Variants of a nanobody against a DUF4087 protein

The target is a DUF4087 domain-containing protein from Cyanophyceae.

Target sequence: MKPFHFLLFPVPCSLSRSAIPTIISCFFTLNLPANALETRCGWLSNPTPANWFLKDTEGTWTLSVQGGYQASGMENIPDLDGPEYVKTNGNYGYTCACLDVNTESSQMRITSIQSVQPLSLSTCQEDPNLPAW

Starting nanobody, numbered sequentially along the chain: EVQLVESGGGLVQPGGSLTLSCAASGSHFSFYEMAWYRQAPGKKRELVAGIVTSGVAYYMDSVKGRFTISRDNAKNSVYLQMNSLRAEDTAVYYCAASYDMVGTVEYQYWGQGTLVTVSS

The predicted pose of the binder on its target:
Amino acid sequence: MKPFHFLLFPVPCSLSRSAIPTIISCFFTLNLPANALETRCGWLSNPTPANWFLKDTEGTWTLSVQGGYQASGMENIPDLDGPEYVKTNGNYGYTCACLDVNTESSQMRITSIQSVQPLSLSTCQEDPNLPAW
Amino acid sequence: EVQLVESGGGLVQPGGSLTLSCAASGSHFSFYEMAWYRQAPGKKRELVAGIVTSGVAYYMDSVKGRFTISRDNAKNSVYLQMNSLRAEDTAVYYCAASYDMVGTVEYQYWGQGTLVTVSS
């Protein structure tokens, strides 16, 4: 369970108490949300061809759906094999990874993938904020 | 823990349609990744379709465009609408639930199965 921290909004509301156009000060600058990459770590899953998901502490994010949505940067996902990759359907399966991404949270989508760092399975299995495997 | 009960299987002609339902009992249904699997005689159980907690669905190639998985969290239910059925769709269909993983054959909970037979 991750700690809940509000972004401290700059005081939204020195509304019009002391100055007529105080609304402007409530909206300035401090909203830089969508430009920064996010690092998201969890279970990276490819259960069937062209269907990719990341399950982290906030839920299940969609990277791609066959014949539909595709994040940019899918080519940055390395070939996943070896002992830290669990095959569940032929060559398809899952692993533990951290991804540097941009997101669109209203639809739980990864919109771009800048990098993927595969991790040991124990990293995700031992993370108290992730579902255990 | 969750118990899963499938229903809606039966005999149908090729080209026909059938709707499978999976009712879950227990708490926290909305947290579960849900899937349908099938097993034909003499074959390994295989993933048919899955639906993640956000409602996004995924399918094996042979059923995409013919089958639709959906979930209704208010009714603790998952459905599989099967259209344009073919003889090779004949199998026992299983509902499965997992807390942890998308698309694993090691789902934590399984139903008893419901038989679908596609035959003229």

All structures and outcomes here are computed rather than measured, with each substitution judged by its predicted interface.

The first mutant, V105G in the binder's CDR3, is predicted to be helpful. The valine rests against target T88, while the glycine has no stable partner, and neighbouring binder T104 now reaches target Y94. Removing a branched side chain may let the loop settle more comfortably. This mutant becomes the incumbent, the best design so far and the one from which the next is made.

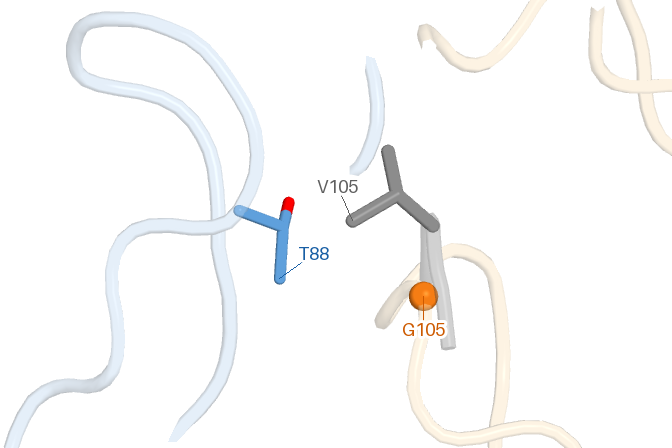
V105G beside target T88, with the old side chain in gray, the new residue in orange and the target in blue. Dashes in these pictures mark polar contacts in a single prediction; the discussion ignores those that don't recur across predictions.

Pairing Y32H in CDR1 with Y109F in CDR3 reduces predicted binding. Neither position holds a steady contact before or after, yet binder Y99 loses target P131 and binder M101 loses target W43. The effect is presumably indirect, through the way the loops are supported, and cannot be assigned to either substitution. Both tyrosines stay.

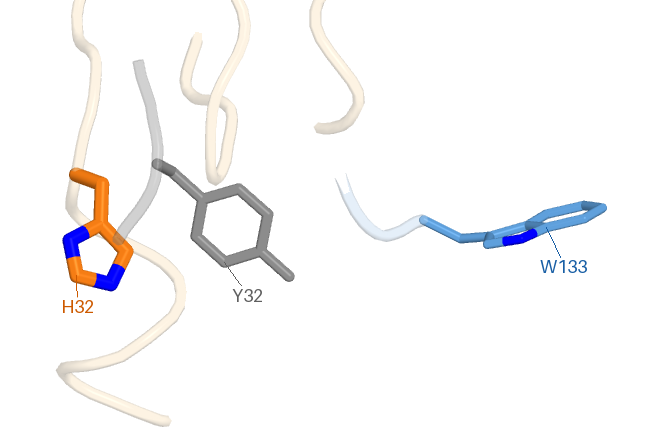
Y32H, shown with target W133.

Y58W in CDR2 gives a predicted loss. The tyrosine lies against target P47, N51 and F53, and the tryptophan keeps these while adding target T48. The contacts do not explain why the larger ring fares worse, and the incumbent keeps Y58.

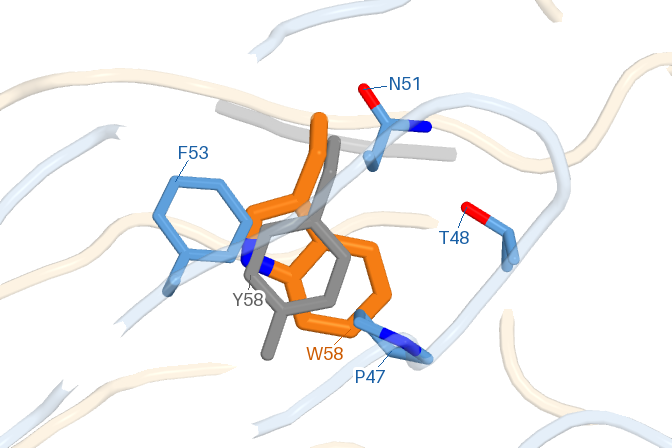
Y58W among target P47, T48, N51 and F53.

Q108Y in CDR3 is predicted to be very harmful. The glutamine only grazes target A132 and W133, at the end of the target chain, but with tyrosine the nanobody can no longer be placed with confidence. There may be too little room at this edge for a rigid ring. Q108 is retained.

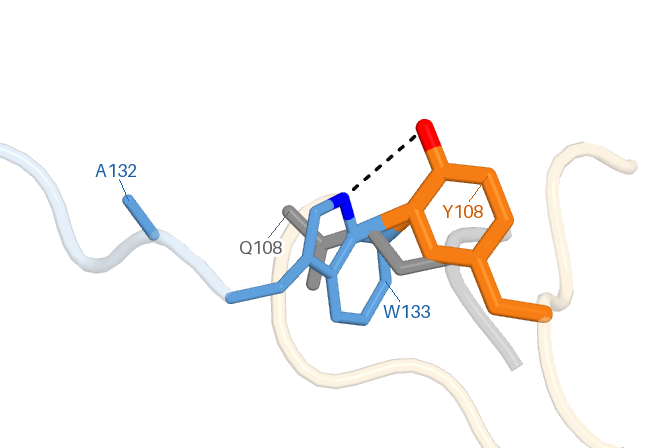
Q108Y near target A132 and W133.

With V56S in CDR2, predicted binding is sharply reduced. The valine leans on target F53, an aromatic residue in a strand, and the serine mutant has no reliable modelled complex. A small polar side chain probably cannot supply the same hydrophobic cover, and the incumbent stands.

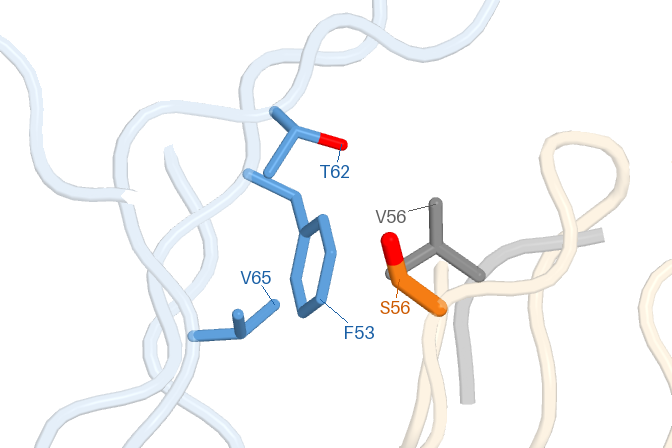
V56S with target F53, T62 and V65.

V56W, at the same position, brings a large predicted loss. Again the valine's contact with target F53 gives way to an uncertain arrangement. Tryptophan has ample nonpolar surface, so taken with the serine result, this suggests that size and shape matter as well as hydrophobicity. The valine stays.

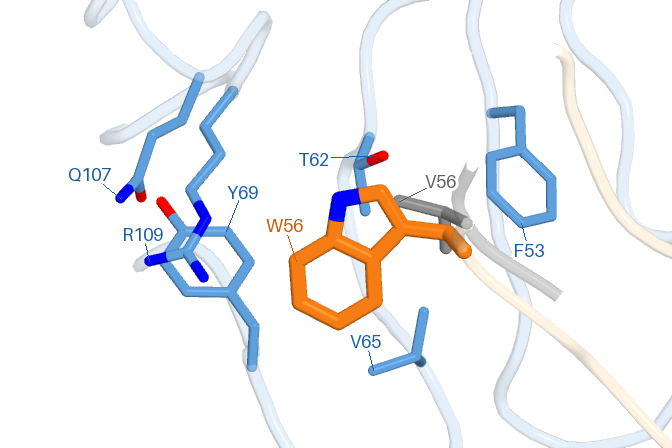
V56W with target F53, T62, V65, Y69, Q107 and R109.

D100G in CDR3 improves predicted binding. The aspartate sits against target P131, whereas the glycine makes a backbone hydrogen bond to target K55, already a partner of binder E33 and Y99. Glycine allows backbone angles that other residues resist, which may be what brings the main chain within reach. G100 joins G105 in the incumbent.

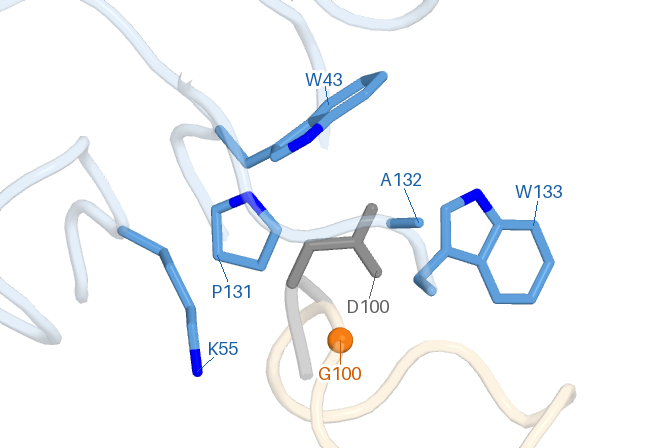
D100G amid target W43, K55, P131, A132 and W133.

The mutant combining A57N in CDR2 and V102Y in CDR3 is predicted to be strongly harmful. Binder A57 merely brushes target N51 and V65, while V102 touches target F53 and hydrogen-bonds through its backbone to target S45. The mutant yields no trustworthy pose. Crowding by the tyrosine is plausible, but the asparagine cannot be excluded as a cause, and neither is kept.

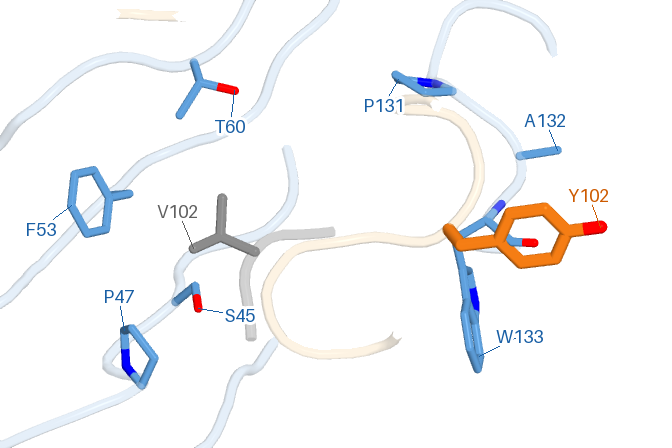
V102Y laid onto the earlier design's pose, with target S45, P47, F53, T60, P131, A132 and W133.

T104E with E106I, both in CDR3, greatly reduces predicted binding. Binder residue 104 leaves target Y94 and W133 for target T88, and I106 takes over those rings, where E106 had only skimmed W133. Meanwhile the backbone hydrogen bonds from binder Y99 to target K55 and from binder V102 to target S45 disappear, as does V102's contact with target F53. Together the substitutions seem to pull the loop off the strands, and both are dropped.

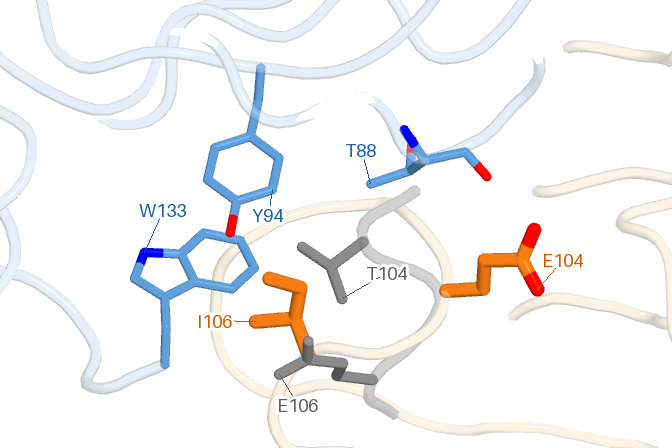
T104E and E106I with target T88, Y94 and W133.

T104R on its own is a large predicted loss. Like the threonine, the arginine lies against target Y94 and W133. Elsewhere, binder K64 gains a hydrogen bond to the backbone of target Q66, but binder Y99 loses its backbone bond to target K55. The long, charged side chain may disturb the seating of CDR3 even while keeping its own partners. The incumbent is unchanged.

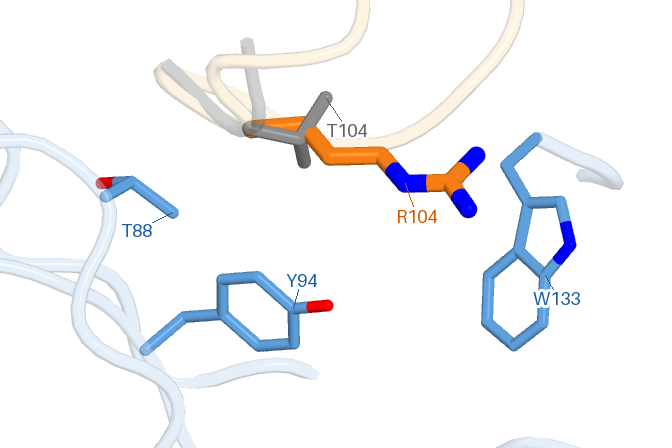
T104R beside target T88, Y94 and W133.

Y59L in CDR2 is predicted to be harmful. Both residues make the same backbone hydrogen bond to target T48, so the contacts offer no explanation. The tyrosine, which perhaps helps brace the nanobody itself, is retained.

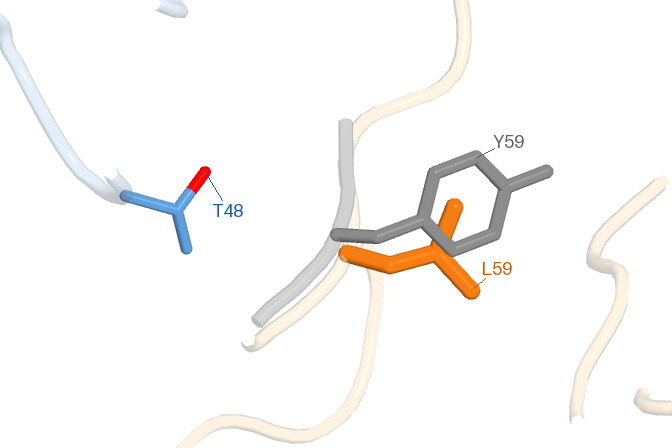
Y59L next to target T48.

H28N in CDR1 and T104Q in CDR3 together give a predicted gain. Binder residue 28 has no lasting contact in either form, and Q104 stays against target W133 while giving up the threonine's contact with target Y94. A neutral amide may suit this spot better than a charge, but the contacts show no clear cause and the credit belongs to the pair. Both enter the incumbent.

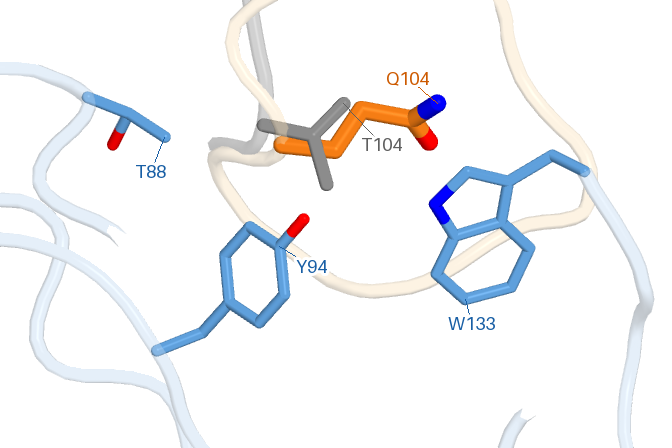
T104Q with target T88, Y94 and W133.

Predicted binding falls steeply with V52M in CDR2. The valine fits against target F53 and T60, both in strands, and with methionine the model finds no convincing placement. The surfaces probably approach too closely here for a longer side chain, even a hydrophobic one. V52 stays.

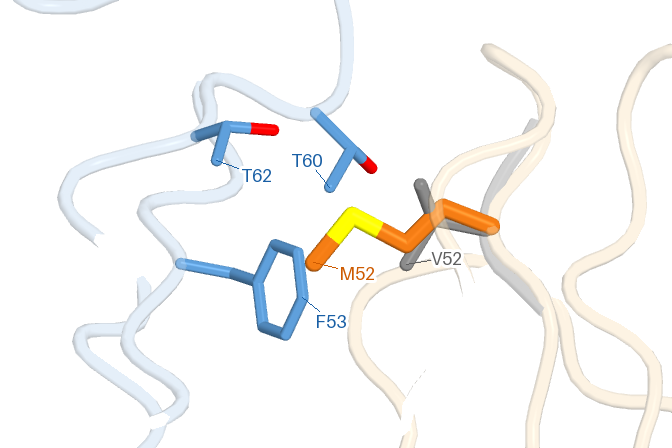
V52M laid onto the earlier design's pose, with target F53, T60 and T62.

M101V in CDR3 is predicted to be helpful. The valine meets the same aromatic cluster as the methionine, target W43, Y94 and W133, and adjacent binder V102 now also nestles against target S45. A shorter, less flexible side chain may draw the loop closer while preserving the hydrophobic contact. This mutant becomes the incumbent.

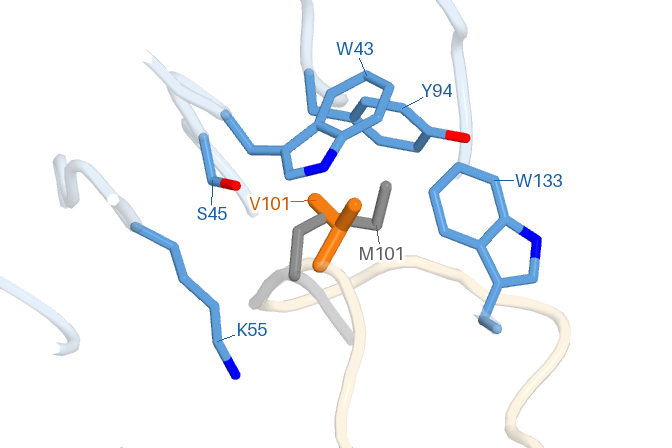
M101V among target W43, S45, K55, Y94 and W133.

Combining V56T in CDR2 with Q104R in CDR3 produces a predicted loss. Threonine, similar in shape to valine, keeps the contact with target F53 and adds a hydrogen bond to target T62, while arginine replaces glutamine against target W133. The new bond does not make the pair favorable, and this mutant alone cannot apportion the loss. Neither substitution is carried forward.

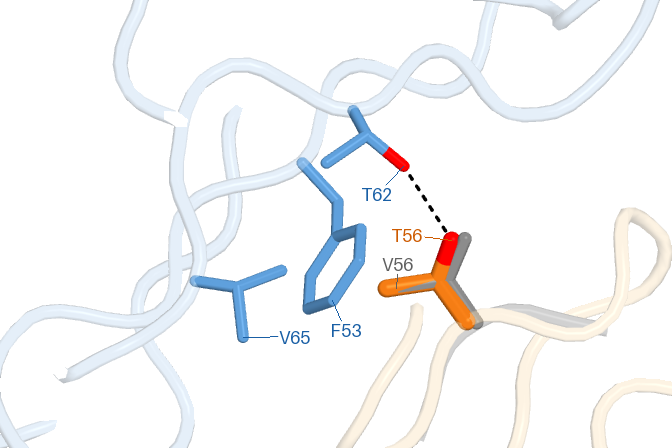
V56T with target F53, T62 and V65.

Q104R alone reduces predicted binding. The arginine remains against target W133 and adds a hydrogen bond to its backbone, but binder V102 loses its packing against target S45. As with T104R, arginine here coincides with a lost contact elsewhere in CDR3, suggesting that it shifts the loop. It could also account for the preceding loss, leaving the effect of V56T unresolved. Q104 is kept.

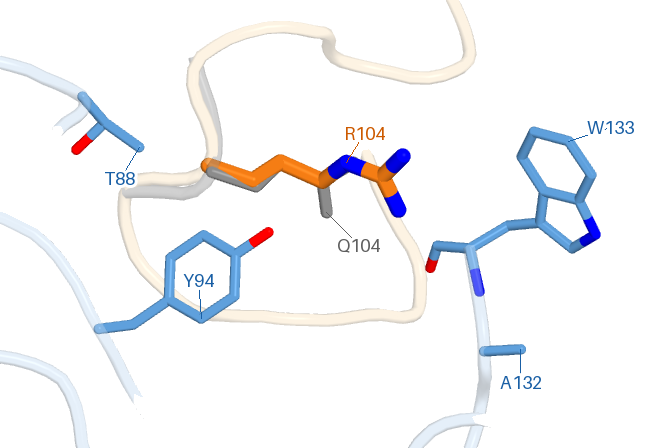
Q104R with target T88, Y94, A132 and W133.

The best design of the series carries H28N, D100G, M101V, T104Q and V105G. Its modelled interface is confident, and its predicted binding is much improved over the start.

Final sequence: EVQLVESGGGLVQPGGSLTLSCAASGSNFSFYEMAWYRQAPGKKRELVAGIVTSGVAYYMDSVKGRFTISRDNAKNSVYLQMNSLRAEDTAVYYCAASYGVVGQGEYQYWGQGTLVTVSS

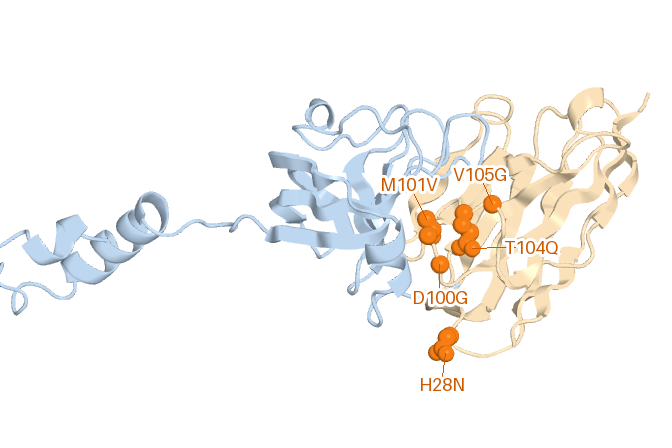
The whole final complex, with the target in pale blue, the binder in pale orange and the side chains that differ from the start as orange spheres.

The predictions favor a binder that covers this target's aromatic residues with compact hydrophobic side chains. Binder V52, V56 and V102, together with Y58, surround target F53, while binder V101 meets target W43, Y94 and W133. Polar contacts complete the site: binder E33 forms a salt bridge with target K55 and a hydrogen bond to target T60, and framework D61 bonds to target Q66, although neither binder residue is varied here.

In CDR3, the predictions favor a main chain that lies close to the target, with backbone hydrogen bonds from binder Y99 and G100 to target K55, from V102 to target S45 and from G103 to target T88. Glycine suits binder positions 100 and 105, and a neutral polar residue appears to suit 104. The things to avoid in the binder are extra bulk at 52, 56, 58 and 108, serine at 56, leucine at 59 and arginine at 104, along with the pairs Y32H with Y109F, A57N with V102Y, and T104E with E106I. An added contact is no guarantee of a predicted gain, especially when CDR3 gives up part of its hold on target S45 or K55.